Designing a nanobody against a DUF3795 domain-containing protein

A largely helical surface that mixes aromatic, aliphatic and charged side chains poses a chemical problem: a binder must fit its contours and displace water without leaving buried polar groups unpartnered. Here that surface belongs to a DUF3795 domain-containing protein from Candidatus Cloacimonas sp., and the binder is a nanobody of 114 residues. Every structure and binding outcome described here is computed, not measured.

Target sequence: MKKLISACGIDCSKCEAYIATINDDNDLRQKVAVEWSKRYQHQMSHAEINCNACQSEGIKFSWCAKCPIRACATAKGYRTCAECSDLPCDTNKFLYEVAPEALANLKELM

Starting nanobody: QVQLVESGGGLVQAEGSLRLSCLVSGDIDPPYVMGWYRQAPGKQREFVARIFFLFPIKYADSVRGRFTISKDNSKKTLYLQMGSLQPEDTAVYYCRLLSINSYWGQGTQVTVSS

The two are predicted to dock like this:
Amino acid sequence: MKKLISACGIDCSKCEAYIATINDDNDLRQKVAVEWSKRYQHQMSHAEINCNACQSEGIKFSWCAKCPIRACATAKGYRTCAECSDLPCDTNKFLYEVAPEALANLKELM
Amino acid sequence: QVQLVESGGGLVQAEGSLRLSCLVSGDIDPPYVMGWYRQAPGKQREFVARIFFLFPIKYADSVRGRFTISKDNSKKTLYLQMGSLQPEDTAVYYCRLLSINSYWGQGTQVTVSS
Repeated sequence: MKKLISACGIDCSKCEAYIATINDDNDLRQKVAVEWSKRYQHQMSHAEINCNACQSEGIKFSWCAKCPIRACATAKGYRTCAECSDLPCDTNKFLYEVAPEALANLKELM
Repeated sequence: QVQLVESGGGLVQAEGSLRLSCLVSGDIDPPYVMGWYRQAPGKQREFVARIFFLFPIKYADSVRGRFTISKDNSKKTLYLQMGSLQPEDTAVYYCRLLSINSYWGQGTQVTVSS
């Protein structure tokens, strides 16, 4: 399906929390809750697995709601960091160390 | 301000196990990456494992299958469970939190005797 590029370049259309949300898929929410609870040793219920993607007005998963990269882009009136002449910058460059595909996504928008 | 404090290192015989802990003090908003690195005497610091919620956990080839990284967000603690330890695993182990700033712990010594 169509890519859904976040402010930092991550493709939200591939995120299982987003997929579960747009499809109202409680089986997938439960799968994600189990997997993420085990990975982070922190109990999550399926009811917490909600995210309408970085760019939307809807609910965002708690970590995405607090993201400083999203906050910076929004404050500058940008939809993504591809619109910023400073890319990559001190705020977002750490992400591209571990996820270079996110920067590639932004470059495709330029 | 964010601080990282490692613990759990020590002396252990080959084939033994240790669990390292890294306590995060302070608050930091996602996204951030947490991981473990190690430095053997006379060598460069090398990657061991990392955890980032949108991506599969990654391990260095030398530790895959023997080490397990995990995180307890309620305790603000990153763990490294090390099994089947070998003398080659002897190093100072460092916790790292990578965000807009990069934070390192002071390290904990792991010594594996044969």

Numbering runs sequentially along each chain and follows no antibody scheme. Each round makes substitutions in the working design, the best nanobody so far, and is judged against it. Only improvements carry forward. The starting nanobody has no reliable placement on the target.

Round 1. What happens with F53W in CDR2 and S99M in CDR3?

Result: Predicted binding is about the same, and the starting design stays. Neither version docks reliably, so there are no contacts to compare.

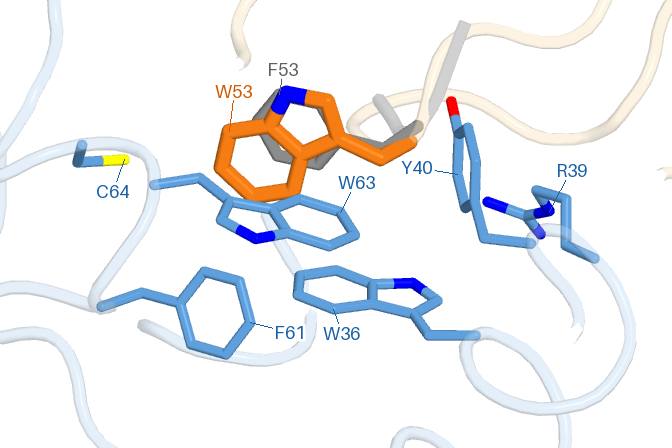
F53W, with the old side chain gray, the new one orange, and target residues including W36, Y40 and W63 blue. Throughout, dashed lines are the polar contacts of just the one model drawn; the discussion ignores those that don't recur across predictions.

Round 2. How does the nanobody fare with P31T in CDR1 and F53D?

Result: It is a poorer predicted binder. Both substitutions replace nonpolar side chains with polar ones, possibly removing useful hydrophobic surface, but no dependable pose supports that inference.

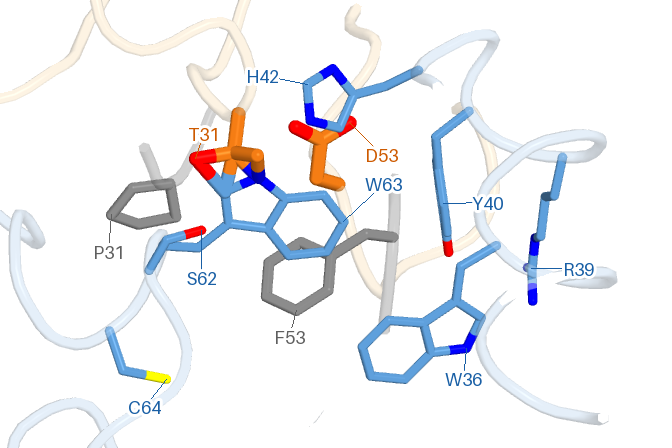
F53D and P31T near target residues including W36, Y40 and W63.

Round 3. What is the effect of F55D in CDR2 with S99L?

Result: The pair is predicted to diminish binding. An aromatic ring becomes an acid and a small polar residue becomes hydrophobic, but the placement remains too uncertain to show which matters.

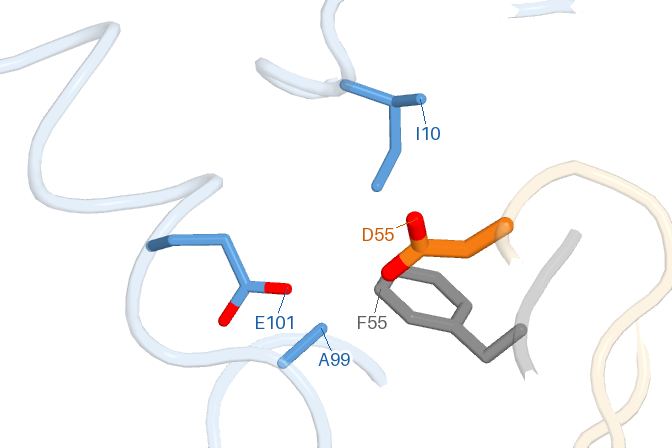
F55D beside target I10, A99 and E101.

Round 4. What if F55D is paired with R50K, also in CDR2?

Result: Predicted binding is weaker, again without a settled pose. F55D appears in both this round and the last, which casts suspicion on an acid there without isolating it.

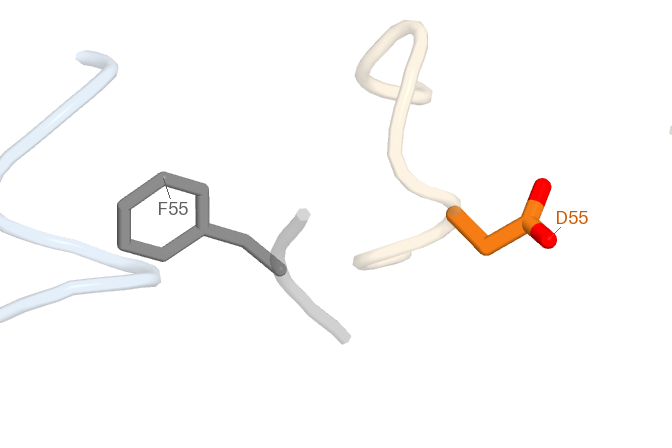
F55D, with the old binder laid onto the new pose and no target residue near enough to draw.

Round 5. What do I51V, F53W and I100P do together?

Result: Predicted binding is essentially unchanged, and none is kept. A shorter side chain and a larger ring in CDR2, plus a proline in CDR3, leave the docking unresolved.

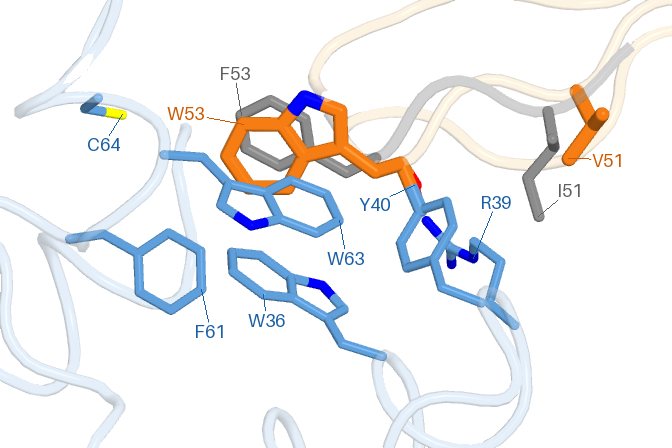
F53W and I51V with target residues including R39, Y40 and W63.

Round 6. How do P30S in CDR1 and L98K in CDR3 affect the design?

Result: The modelled interaction gets weaker. Serine can loosen a loop and lysine adds charge at a hydrophobic position, but there are no trustworthy contacts to explain the loss.

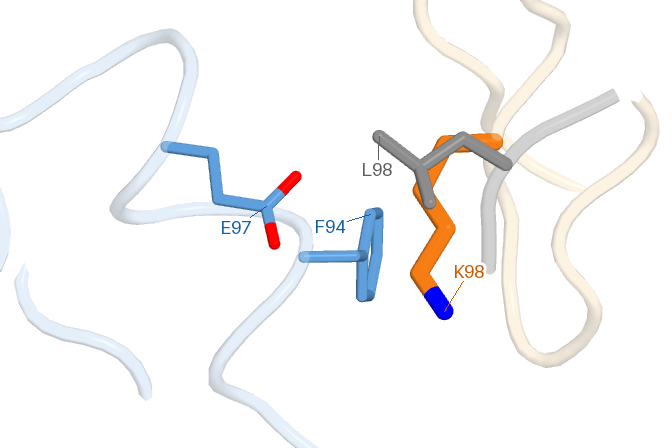
L98K beside target F94 and E97.

Round 7. What happens when L98K comes with I57W in CDR2?

Result: This variant is a poorer predicted binder and still has no clear placement. L98K is shared with the previous round, suggesting that lysine suits this position less well than leucine.

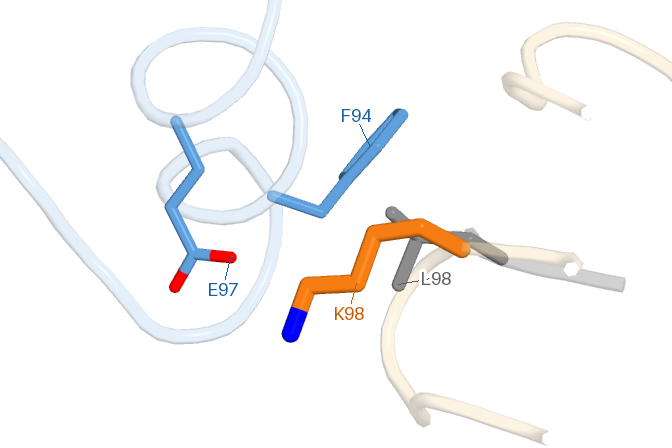
L98K in this variant, with target F94 and E97.

Round 8. What follows from P31M, F53H and F55L?

Result: The modelled interface improves, and all three enter the working design. A defined pose now emerges. Binder M31 lies against target C67, P68 and F94, binder H53 meets target W63, and binder L55 touches target I10 and A99. Methionine and leucine plausibly suit these nonpolar partners, although no single substitution can take the credit.

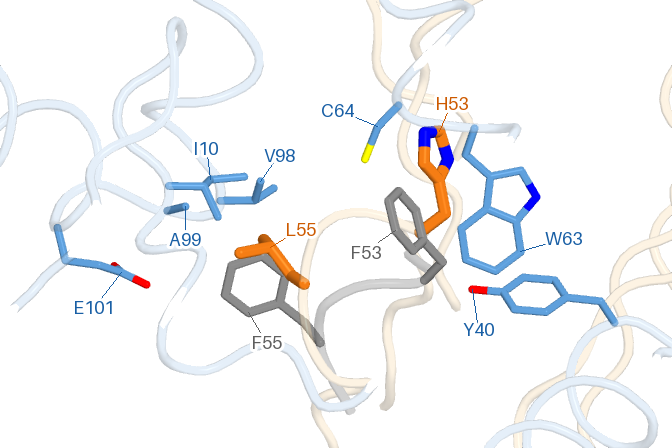
F53H and F55L among target residues including I10, W63 and A99.

Round 9. How does CDR2 respond to I51M, L55F and I57T?

Result: Predicted binding is far weaker, and the defined pose is lost. In the working design, binder I51 rests on target R39 and Y40, L55 on target I10, and I57 on target R39. Changing the shape or polarity of all three aliphatic side chains probably disrupts that fit.

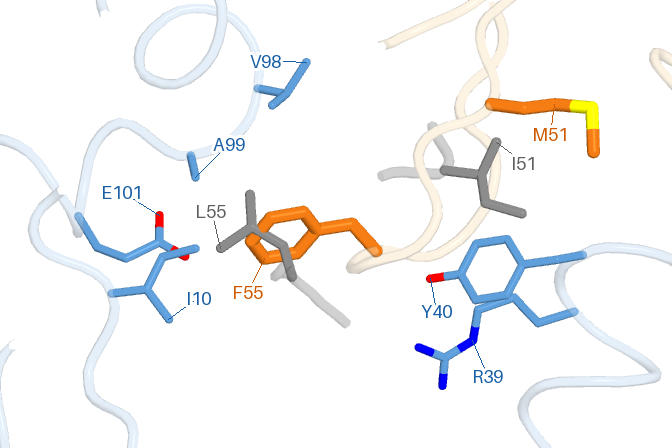
L55F and I51M with target residues including I10, R39 and Y40.

Round 10. What comes of I51G, L54Y and I100V?

Result: The variant is a much poorer predicted binder, with no reliable placement. Glycine removes the side chain that meets target R39 and Y40, and tyrosine adds bulk where binder L54 meets target I10. Binder I100 only grazes target D90 and F94, so the CDR2 substitutions are the likelier causes.

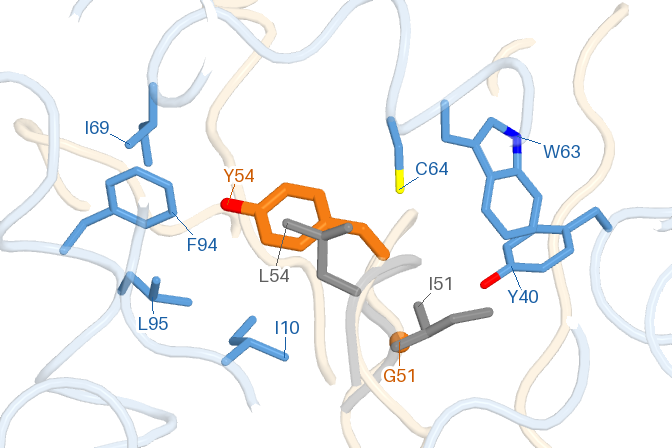
L54Y and I51G, with the variant laid onto the earlier pose, near target residues including I10 and Y40.

Round 11. What is the effect of L54P in CDR2 and S102D in CDR3?

Result: The pair is predicted to boost binding and is carried forward. Proline keeps leucine's contact with target I10, while binder position 102 has no lasting contact before or after. Binder H53 gains target W36 and F61, though binder L55 leaves target A99 and framework S70 loses its hydrogen bond to target Q41. Proline may shape CDR2 so that H53 sits better among the aromatic rings.

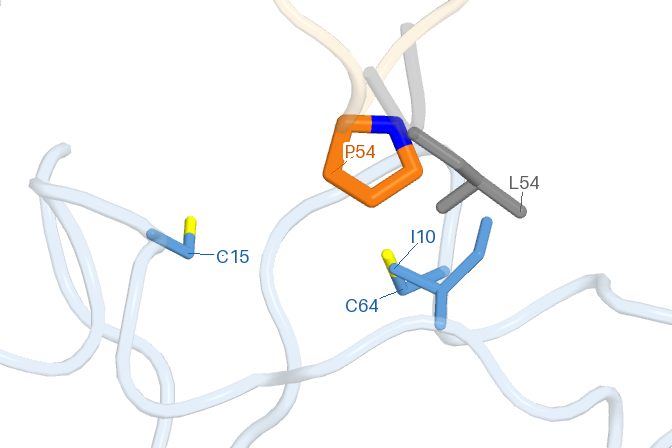
L54P beside target I10, C15 and C64.

Round 12. How does the design fare with Y32D and I100Y?

Result: The modelled interface deteriorates. Binder Y32 brushes target F94, whereas D32 has no steady partner, and Y100 merely skims target D90 and F94, as isoleucine does. Binder P30, F52 and H53 gain contacts with target W63, I10 and Y40 respectively, but binder M31 loses target P68, I69 and F94. That loss may outweigh the gains.

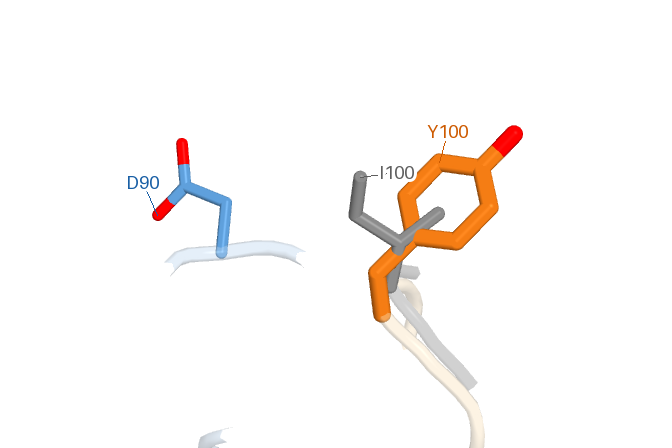
I100Y beside target D90.

Round 13. What happens with M31L and H53F?

Result: Predicted binding is stronger, and both join the working design. Leucine retains methionine's contacts with target P68, I69 and F94. Phenylalanine, the original residue at 53, keeps histidine's contacts with target W36, F61 and W63 and adds Y40 and C64, while binder P54 slips off target I10. A larger, less polar ring seems to suit this aromatic cluster, though leucine may also contribute.

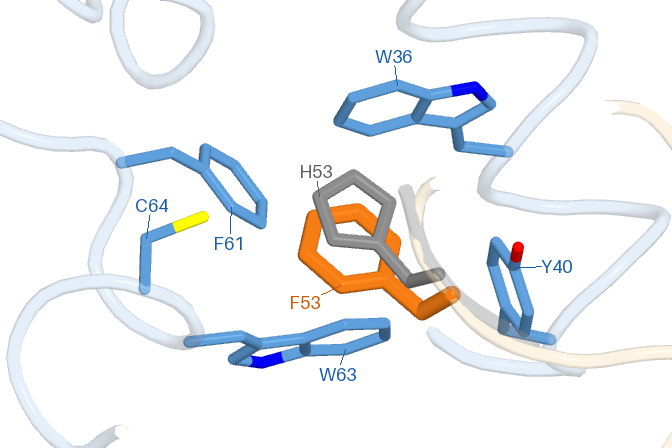
H53F among target W36, Y40, F61, W63 and C64.

Round 14. What do L31M and I100P do?

Result: The modelled interaction gets much weaker. Binder position 31 moves from target P68, I69 and F94 to W63 and C67, position 100 moves from target T91 to F94, and binder F52 picks up target I10. Methionine serves at 31 in earlier working designs, so a proline-induced change in CDR3, or the combination, is a likelier explanation than methionine alone.

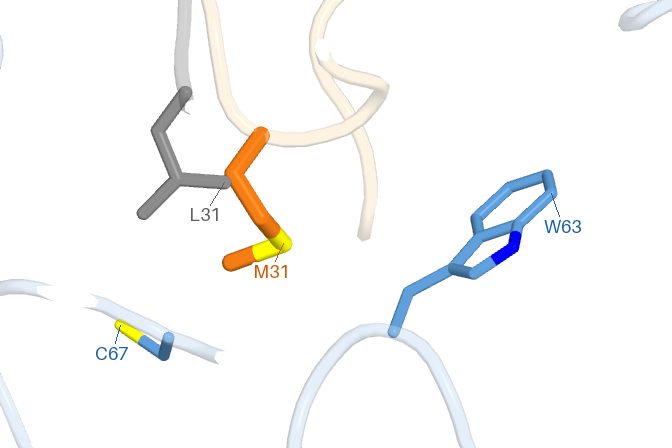
L31M near target W63 and C67, with the old binder laid onto the new pose.

Round 15. How do R50K and S99G affect the design?

Result: They are predicted to diminish binding sharply. The contacts do not explain this: lysine keeps arginine's packing against target V98 and adds a hydrogen bond to its backbone, while binder position 99 only brushes target F94 either way. Glycine might make CDR3 too flexible, or arginine might offer something lysine cannot.

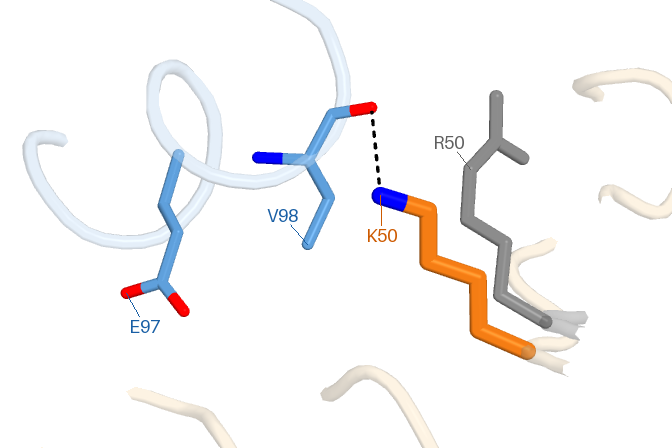
R50K beside target E97 and V98.

Round 16. What follows from D29P in CDR1 and F52Y in CDR2?

Result: The variant is a better predicted binder and becomes the working design. Binder position 29 makes no sustained contact in either form, both rings at 52 lie against target L95, and binder R50 stops packing against target V98. These contacts offer no clear reason for the gain, although proline could stiffen CDR1.

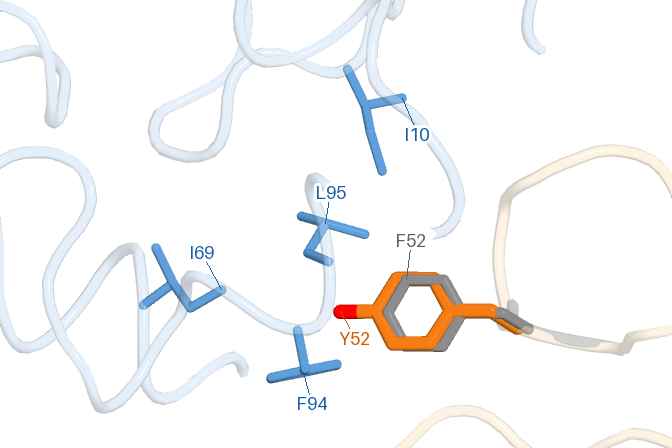
F52Y with target I10, I69, F94 and L95.

Round 17. What is the effect of V33L, Y52F and L55F?

Result: Predicted binding is far weaker, and the nanobody no longer docks reliably. In the working design, binder V33 sits against target F94 and V98, Y52 against target L95, and L55 against target I10. Extra bulk at 33 or 55 may crowd the interface. L55F also accompanies the loss of the pose in round 9, but is never tested alone.

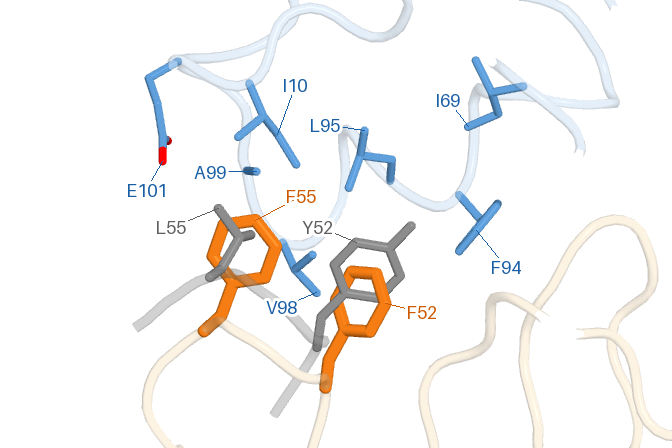
L55F and Y52F with target residues including I10, L95 and V98.

The best design overall comes from round 16 and is a far better predicted binder than the start. It carries D29P, P31L, F52Y, L54P, F55L and S102D, with phenylalanine restored at 53.

Final nanobody: QVQLVESGGGLVQAEGSLRLSCLVSGDIPPLYVMGWYRQAPGKQREFVARIYFPLPIKYADSVRGRFTISKDNSKKTLYLQMGSLQPEDTAVYYCRLLSINDYWGQGTQVTVSS

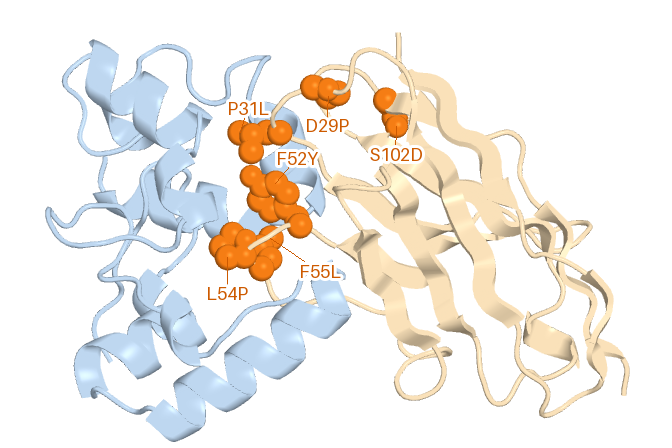
The final complex, with the target pale blue, the binder pale orange, and side chains that differ from the start as orange spheres.

For this target, the predictions favor a closely fitted hydrophobic surface. In CDR2, that means phenylalanine at 53 against target W36, Y40, F61, W63 and C64, tyrosine at 52 against target L95, and leucine at 55 against target I10. Binder I51 and I57 supply branched aliphatic chains against target R39, with I51 also meeting Y40. Aliphatic side chains likewise surround target F94: binder L31, which also meets target P68 and I69, binder V33, which reaches target V98, and binder L98, which reaches target E97. Binder I100 lies against target D90.

Polar interactions complete the modelled interface. Binder R96 forms a salt bridge with target E97, and binder R50 hydrogen-bonds to the backbone of target V98. In the nanobody framework, K71 shares a backbone hydrogen bond with target R39, S70 rests on that same residue, and D72 and Y79 meet target Q41.

The predictions favor designs with proline at binder positions 29 and 54, but not at 100. They disfavor designs with acids at 32, 53 or 55, lysine at 50 or 98, glycine at 51 or 99, or added bulk at 33, 54 or 55. Because every round combines substitutions, each of these preferences remains an inference.